An arginine at the end of a helix, next to a short loop carrying phenylalanine and proline, marked the site on BolA-like protein 3 from Ascaridoidea where an antibody Fv was modelled. None of the antibodies described here was made or assayed; their structures and binding effects were all predicted.

Target sequence: MLRLRLPRLLTANAHRALCSARSQTEGEKRITKLLQKRFPNATTIDVMDVSSGCGSMYQIVVECDDFKGLPKVRQHRMVTDTLKEEIASMHGVVVETSTPK

Starting Fv: VH: EVQLVQSGAEVKKPGESLKISCKGSGYTFTDYWIGWVRQMPGKGLEWMGMIFPGDSDTYYSEKFKVQVTISADKSISTAYLQWSSLKASDTAMYYCARRNPELYNALDYWGQGTLVTVSS VL: DIVMTQTPLSLSVTPGQPASISCRSSQSDDDDDVFPNLHWYLQKPGQSPQLLIYEVSNRFSGVPDRFSGSGSGTDFTLKISRVEAEDVGVYYCMQLFKYNYTFGQGTKVEIK

Predicted structure:
Amino acid sequence: MLRLRLPRLLTANAHRALCSARSQTEGEKRITKLLQKRFPNATTIDVMDVSSGCGSMYQIVVECDDFKGLPKVRQHRMVTDTLKEEIASMHGVVVETSTPK
Amino acid sequence: EVQLVQSGAEVKKPGESLKISCKGSGYTFTDYWIGWVRQMPGKGLEWMGMIFPGDSDTYYSEKFKVQVTISADKSISTAYLQWSSLKASDTAMYYCARRNPELYNALDYWGQGTLVTVSS
Amino acid sequence: DIVMTQTPLSLSVTPGQPASISCRSSQSDDDDDVFPNLHWYLQKPGQSPQLLIYEVSNRFSGVPDRFSGSGSGTDFTLKISRVEAEDVGVYYCMQLFKYNYTFGQGTKVEIK
């Protein structure tokens, strides 16, 4: 059962939810919409501009049942193919994918 | 060459039990959901439910959740559809199909079908 | 639950002529629930269904380019630019919502 940590004292989920709710950039909103359309069953989509709003570097987290059984390389490709045009104008992107518990 | 091969046709009487099978080959069986689809004589296609053989996670459509059991034996790459007590209304063709999340969850490969006839 | 409505339910086509099949989803077009996951299948006489088009407009491997799909929102269309004898059968649209697949009633295509 435990990909799950027993207690959740300080979680990235809480941090991501706070950042997403308060001050998304236009780039973050655009990428989030593209991923929501691609992964309508996703339980988590979190997009963070880590370049202080420049839109040149992003951290992207997608949690979705669609990833069950797929190796990480193919999971990441599903994300990067969706964002092919957006990634072309970035300096860097970090993609994390997982299945829900 | 992905293949789904189903067990042969069945002729049964009402009240009998039945378990039909779907064996997958040419891919890693435990990595894909396998779904079941019913087609009554002369009718269209109806979704019944699916299983992920890797962890046995199972979903049933509302219509079928008390009527059948979906299961899998991952050691022999086989999914099953099972009735504890058949009715004449269970007479139909039954297909298994593989769900491909990279194709937007399309059912990309289908078994050849198993005809189940239930009559006295 | 979603209802998928196909029109027409039957279609008789002169060989070499185009055919068009419509599929309408009862799914509401709001941001949280609208996603296509809309696929087209052909069941030739005596055969299993086979995937033709996935996600509205993408042809599955080996499907001839005379088949095309289009649509958005709740309205989708499958077109066959020139119907051939091997295209006879019943065409189904299907939409996935969460873990439930819903098929349209089917459209029977025949050569006249």
């Amino acid at each position: 059962m435990l990909r799950l940590r027993l207690p959740r004292l300080l979680t990235a989920n809480a941090h991501r939810a706070l950042c997403s709710a308060r001050s998304q950039t236009e780039g973050e909103k655009r990428i989030t919409k593209l991923l929501q359309k691609r992964f309508p069953n996703a339980t988590t989509i979190d997009v963070m501009d880590v370049s202080s709003g420049c839109g040149s570097m992003y951290q992207i987290v997608v949690e979705c049942d669609d990833f069950k059984g797929l190796p990480k390389v193919r999971q990441h490709r599903m994300v990067t193919d969706t964002l092919k045009e957006e990634i072309a104008s970035m300096h860097g992107v970090v993609v994390e994918t997982s299945t829900p518990k | 060459e992905v293949q789904l091969v189903q067990s042969g046709a069945e002729v049964k009487k009402p009240g009998e039990s039945l378990k039909i099978s779907c064996k997958g080959s040419g891919y890693t069986f435990t990595d894909y959901w396998i779904g079941w689809v019913r087609q009554m004589p002369g009718k269209g296609l109806e979704w019944m439910g699916m299983i992920f053989p890797g962890d046995s996670d199972t979903y049933y459509s509302e219509k079928f959740k008390v009527q059948v059991t979906i299961s899998a034996d991952k050691s022999i790459s086989t999914a099953y559809l099972q009735w504890s007590s058949l009715k004449a209304s269970d007479t139909a063709m039954y297909y298994c199909a593989r769900r491909n999340p990279e194709l937007y969850n399309a059912l990309d490969y289908w078994g050849q079908g198993t005809l189940v006839t239930v009559s006295s | 639950d979603i209802v998928m409505t196909q029109t027409p339910l039957s279609l008789s086509v002169t060989p070499g002529q185009p055919a068009s099949i419509s599929c309408r989803s009862s799914q509401s077009d709001d941001d949280d629930d609208v996603f296509p996951n809309l696929h087209w299948y052909l069941q030739k006489p005596g055969q299993s269904p086979q995937l033709l088009i996935y996600e509205v407009s993408n042809r599955f491997s080996g499907v001839p380019d005379r088949f095309s799909g289009s649509g958005s929102g709740t309205d989708f269309t499958l077109k066959i630019s020139r119907v051939e004898a091997e295209d006879v059968g019943v065409y189904y649209c299907m939409q996935l919502f969460k873990y439930n697949y819903t098929f349209g009633q089917g459209t029977k295509v025949e050569i006249k």

The prefixes H: and L: denote the antibody's heavy and light chains, and residues without a prefix belong to the target. Numbering is sequential along each chain. Every variant was built on, and compared with, the best design so far, called the template.

At the start, H:D55 and H:D57 in CDR-H2 formed salt bridges with K68, while H:F52 rested against it. In CDR-H3, H:R99, H:P101 and H:N105 gathered around D66, H:E102 paired with R74, and H:Y104 lay against the helix-ending arginine, R38.

The first variant carried L:K98Q. Predicted verdict: an equivalent binder. The CDR-L3 lysine had only grazed N41, and glutamine merely brushed P40 and N41, so there seemed to be little at stake in this side chain.

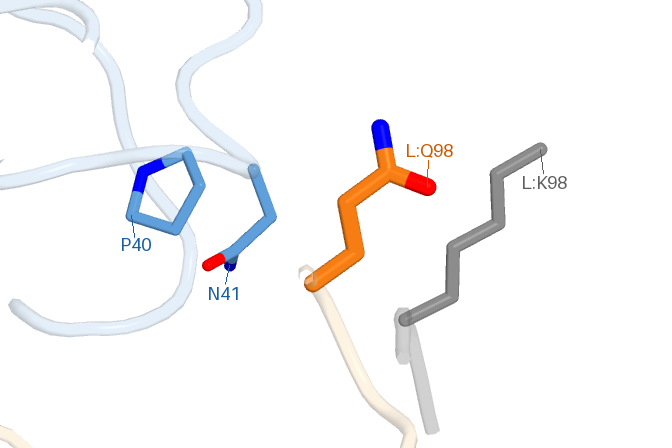
L:K98Q near P40 and N41, with the old side chain in gray, the new one in orange and target residues in blue. The close-ups each come from a single predicted structure, whose polar contacts are dashed; a bond that most other predictions lack is treated as absent in the text.

As a variant of the template, H:D31P with H:D55K and H:Y104M was predicted to bind far more weakly. The original residues had contacted G69, K68 and R38, respectively, and the variant could not be placed reliably. Turning an acidic partner of K68 into another lysine may have caused repulsion, but the three effects could not be separated.

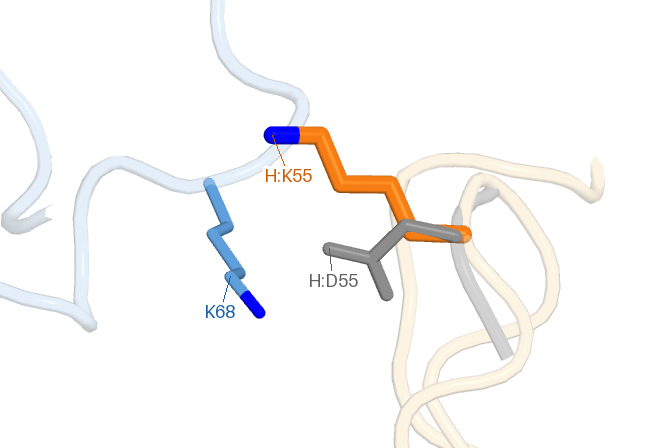
H:D55K beside K68, with the variant laid onto the template's pose.

My read on H:Y104R was a probable large loss in predicted affinity. Tyrosine had packed against R38; arginine still did, but brought two positive charges together. An aromatic ring can lie along an arginine without that penalty, which plausibly explained the difference.

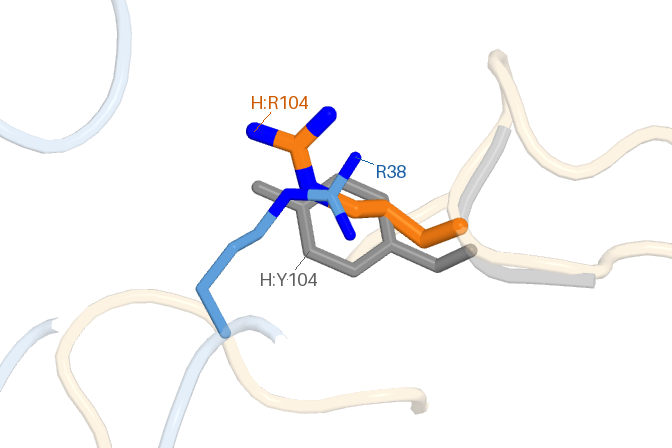
H:Y104R beside R38.

Next came H:D57Y. Computed verdict: binding about unchanged. The salt bridge to K68 gave way to glancing contact with D65 and K68, while L:D32 gained a backbone hydrogen bond to K37. Either that bridge was dispensable or the new bond offset its loss.

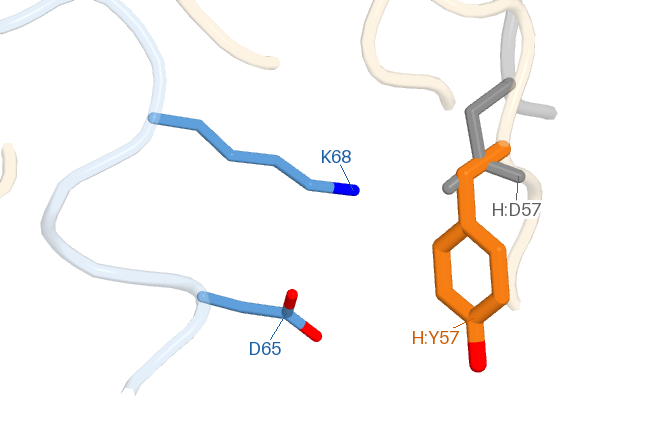
H:D57Y near D65 and K68.

Relative to the template, the combination of H:Y104R, H:N105D and L:N37D was a far weaker predicted binder. No dependable pose emerged. Previously, H:Y104 had met R38, H:N105 had hydrogen-bonded to D66, and L:N37 had skimmed P40. H:Y104R had already been costly alone, and an aspartate near D66 may have added a second repulsion.

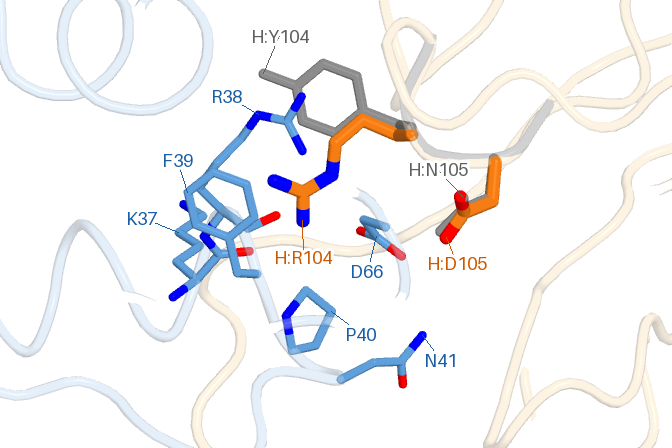
H:Y104R and H:N105D laid onto the template's pose, near the K37 to N41 stretch and D66.

For H:N105M, the prediction read as a probable loss in affinity. Methionine touched D66 without the asparagine's hydrogen bond, and H:P101 lost its own contact with that residue. Covering a carboxylate without offering it a donor is generally unfavorable, and may have been so here.

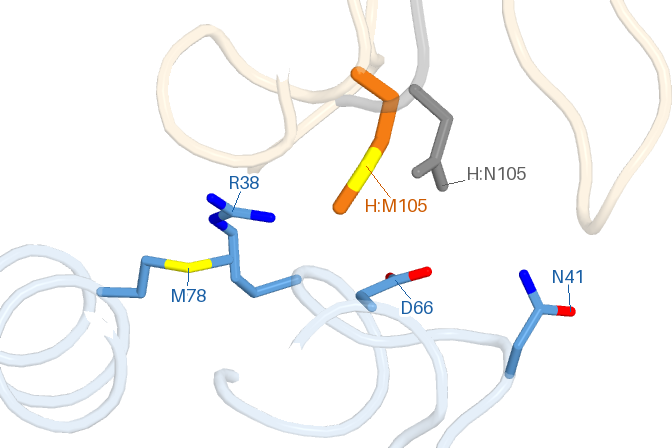
H:N105M among R38, N41, D66 and M78.

Another variant combined H:D55P, H:D57S and L:F35Y. Predicted verdict: a severely impaired binder. Both aspartates had paired with K68, whereas L:F35 had made no consistent contact. Removing both acids was a plausible cause, but the variant's placement was uncertain, and proline might also have distorted CDR-H2.

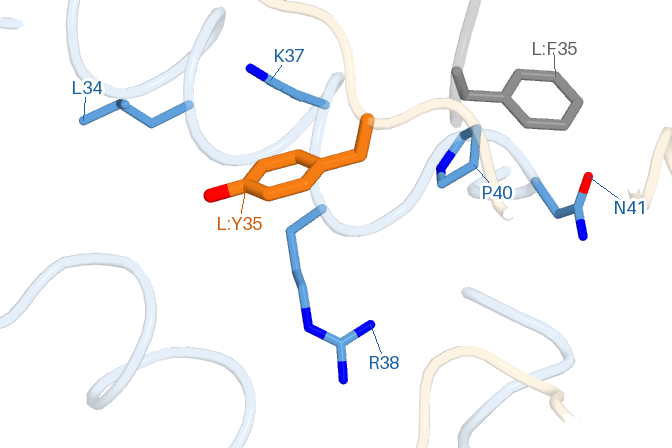
L:F35Y laid onto the template's pose, near L34, K37, R38, P40 and N41.

As a variant of the template, L:K98T was expected to bind about equally well. A faint contact with N41 became a hydrogen bond from the residue's backbone, with no evident benefit. The starting design remained the template.

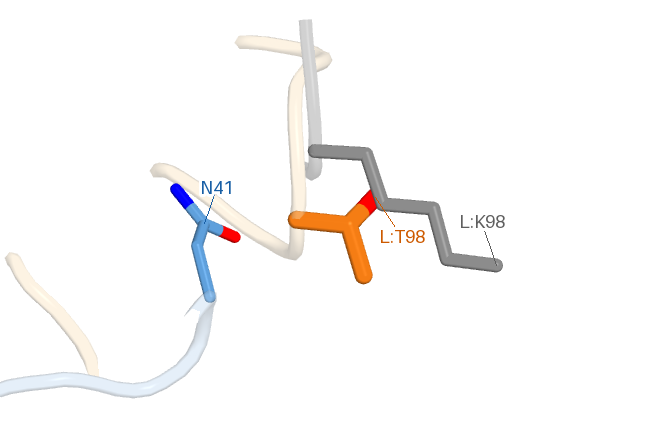
L:K98T beside N41.

My read on H:N105L was a likely drop in modelled affinity. Leucine sat against P40 and D66 but could not hydrogen-bond to the acid, and H:E102 lost contact with L70. As with methionine, nonpolar packing seemed a poor substitute for a polar bond.

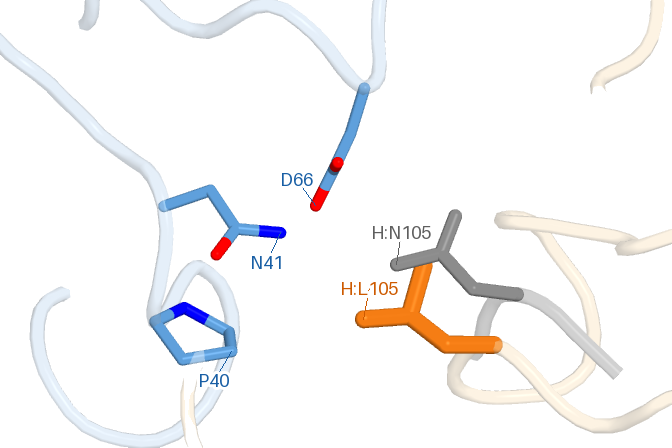
H:N105L near P40, N41 and D66.

Then came H:P101T. Computed verdict: an improved binder. Proline had simply leaned on D66. Threonine kept that contact, hydrogen-bonded to the backbone of D66, and used its own backbone to bond with R38. Replacing proline supplied both a hydroxyl and a free amide, and the added polar contacts probably accounted for the gain. This variant became the template.

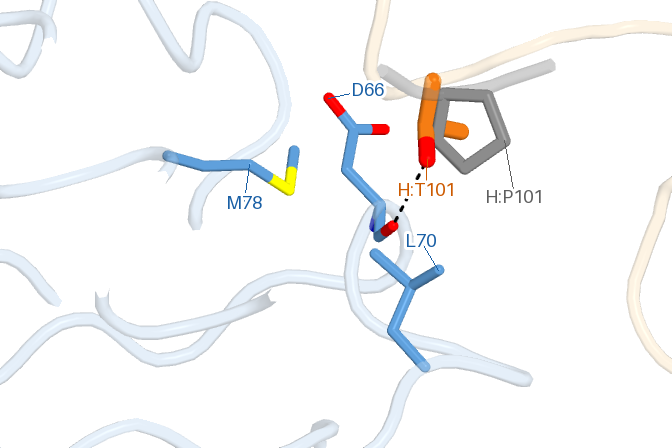
H:P101T near D66, L70 and M78.

Against the new template, H:Y104D was a much weaker binder in the prediction. Tyrosine had lain against R38, and although aspartate offered an opposite charge, no trustworthy pose resulted. With both charges faring badly here, the position appeared to depend on the broad surface of the ring.

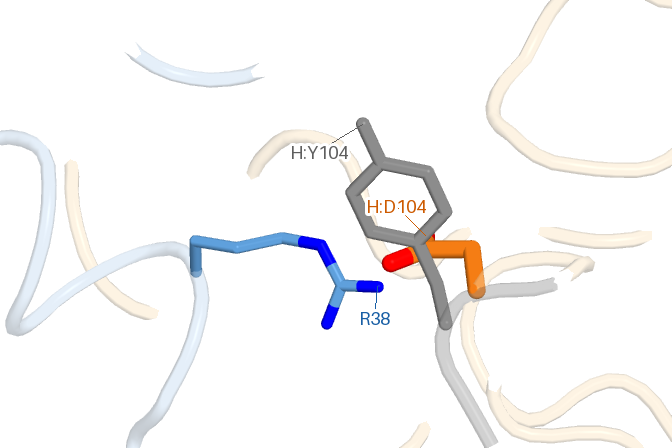
H:Y104D beside R38.

For H:W33K, the prediction read as a probable gain in affinity. The CDR-H1 tryptophan had scarcely reached D65 and K68, whereas lysine formed a salt bridge with D65. H:Y59 also gained packing against D65 and a hydrogen bond to K68. L:Y99 traded its hydrogen bond to D65 for packing, and H:E102 lost contact with M78. Giving D65 a charged partner apparently outweighed those losses, and H:W33K joined H:P101T in the template.

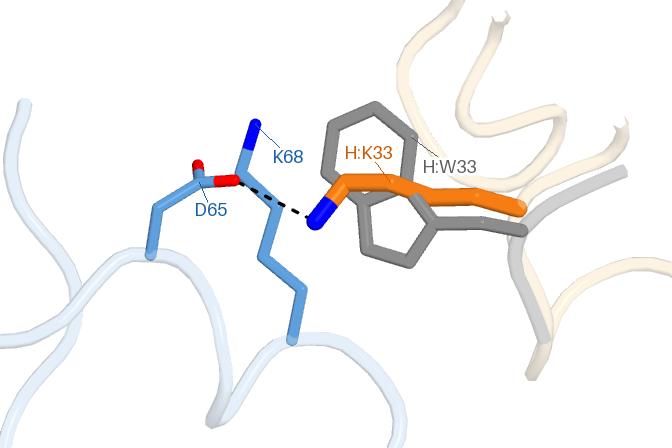
H:W33K near D65 and K68.

The following variant brought together H:D55Q, H:T101V and H:N105H. Predicted verdict: an impaired binder. Glutamine gave up the salt bridge to K68. Valine lost threonine's bond to the D66 backbone, though it nestled against F39, D66 and M78 and made a backbone bond to R38. Histidine left D66 for the R38 backbone and P40. The pose shifted, adding a bridge from H:K33 to D66 but breaking the one from H:D57 to K68. The lost polar contacts may have dominated, though no single mutation could be blamed.

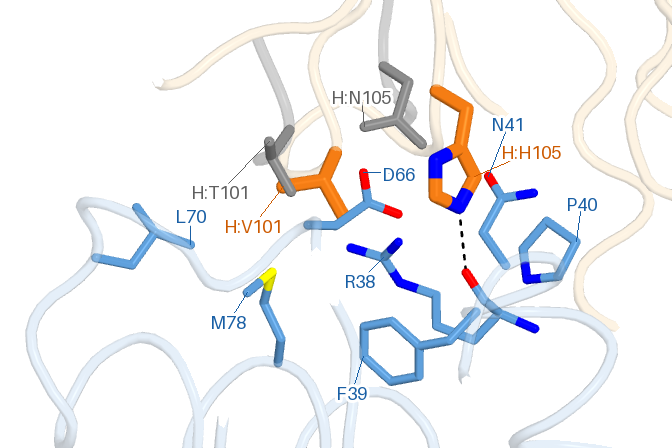
H:T101V and H:N105H near the R38 to N41 stretch, D66, L70 and M78.

As a variant of the template, L:Y99R was modelled as a far weaker binder. Tyrosine had packed against N41 and D65; arginine hardly met N41 and formed no bridge to D65. H:Y59 also lost its hold on D65 and K68, and new contacts from L:F35 to R38 and T82 did not compensate. The ring probably helped organize the region around D65.

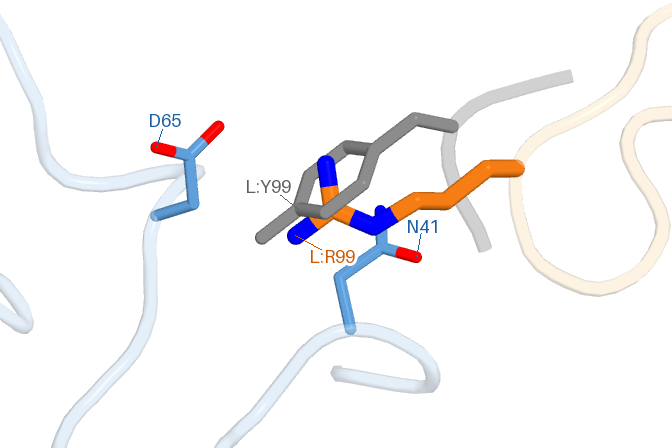
L:Y99R near N41 and D65.

My read on H:F52L was a probable steep fall in computed affinity. Phenylalanine had covered K68 and G69, but leucine lay against D65 in a shifted pose. H:D31 came away from G69, and H:Y59 lost its packing on D65 and its bond to K68, although H:E102 regained M78.

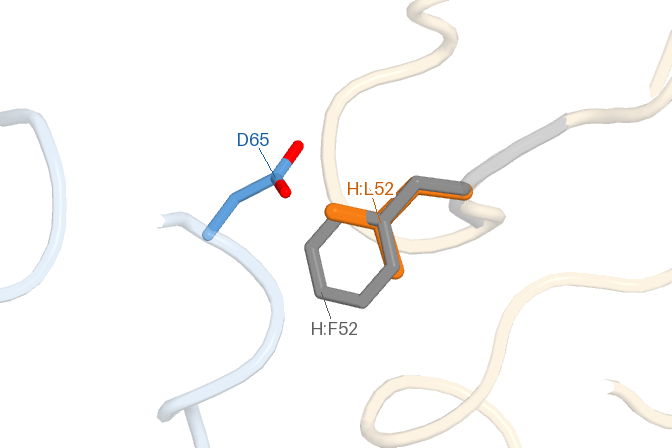
H:F52L near D65, with the template laid onto the new pose.

The same position was then changed by H:F52T. Predicted verdict: a greatly impaired binder. Threonine left K68 and G69 and only brushed D65. The pose moved again, costing contacts from H:D31 and H:Y59 while CDR-L1 reached target residue L34. Since a nonpolar and a polar replacement fared alike, the flat phenyl ring seemed to set how the antibody sat.

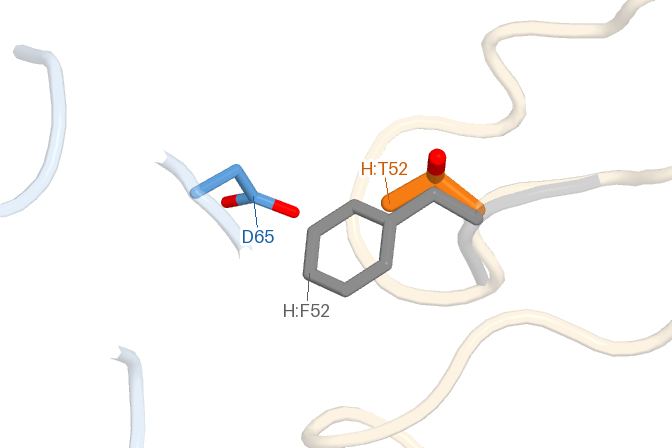
H:F52T near D65, with the template laid onto the new pose.

Compared with the template, H:D57N with H:N105Y and L:K98G was a stronger predicted binder. Asparagine surrendered the bridge to K68 but removed a negative charge close to D65. Tyrosine exchanged the hydrogen bond to D66 for bonds to the backbone and side chain of R38, and packed against P40 and D66. Glycine retained the template's backbone bond to N41. Elsewhere, H:K33 added a bridge to D66, H:E102 met M78, and L:F35 met R38. Unlike methionine or leucine, tyrosine offered hydrogen bonding along with bulk, which may have helped, but the credit belonged to the set. All three were kept.

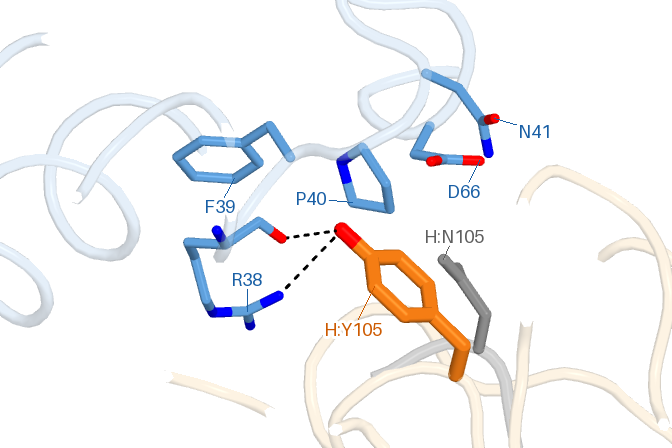
H:N105Y near the R38 to N41 stretch and D66.

That variant was the best overall, and was predicted to bind far better than the start. It carried H:W33K, H:D57N, H:P101T, H:N105Y and L:K98G.

Final Fv: VH: EVQLVQSGAEVKKPGESLKISCKGSGYTFTDYKIGWVRQMPGKGLEWMGMIFPGDSNTYYSEKFKVQVTISADKSISTAYLQWSSLKASDTAMYYCARRNTELYYALDYWGQGTLVTVSS VL: DIVMTQTPLSLSVTPGQPASISCRSSQSDDDDDVFPNLHWYLQKPGQSPQLLIYEVSNRFSGVPDRFSGSGSGTDFTLKISRVEAEDVGVYYCMQLFGYNYTFGQGTKVEIK

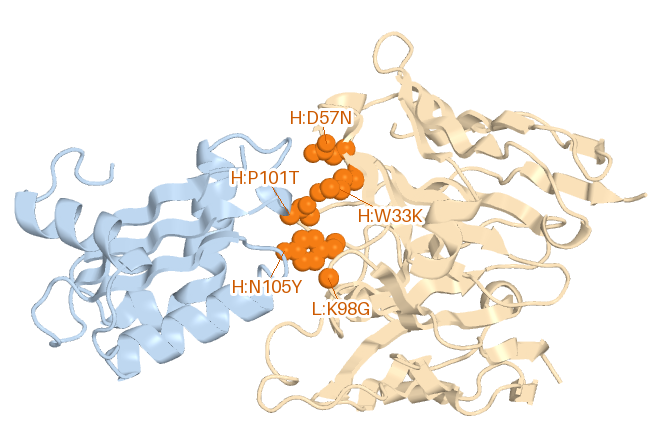
The whole final complex, with the target in pale blue, the antibody in pale orange and the side chains that differ from the start as orange spheres.

For this target, the predictions favored aromatic rings at three positions: H:F52 over K68 and G69, H:Y104 against R38, and L:Y99 against N41 and D65. Around them, the best design matched charges, with H:K33 and H:R99 serving the acidic D65 and D66 pair, H:D55 facing K68, and H:E102 facing R74. The predictions also favored a small hydrogen-bonding residue at H:101 and, in the company of two other mutations, a tyrosine at H:105 that both packed and bonded. H:57 and L:98 tolerated change. The choices to avoid were replacing those three rings with charged or smaller side chains, putting a purely nonpolar residue at H:105, and, less certainly, leaving K68 without an acidic partner.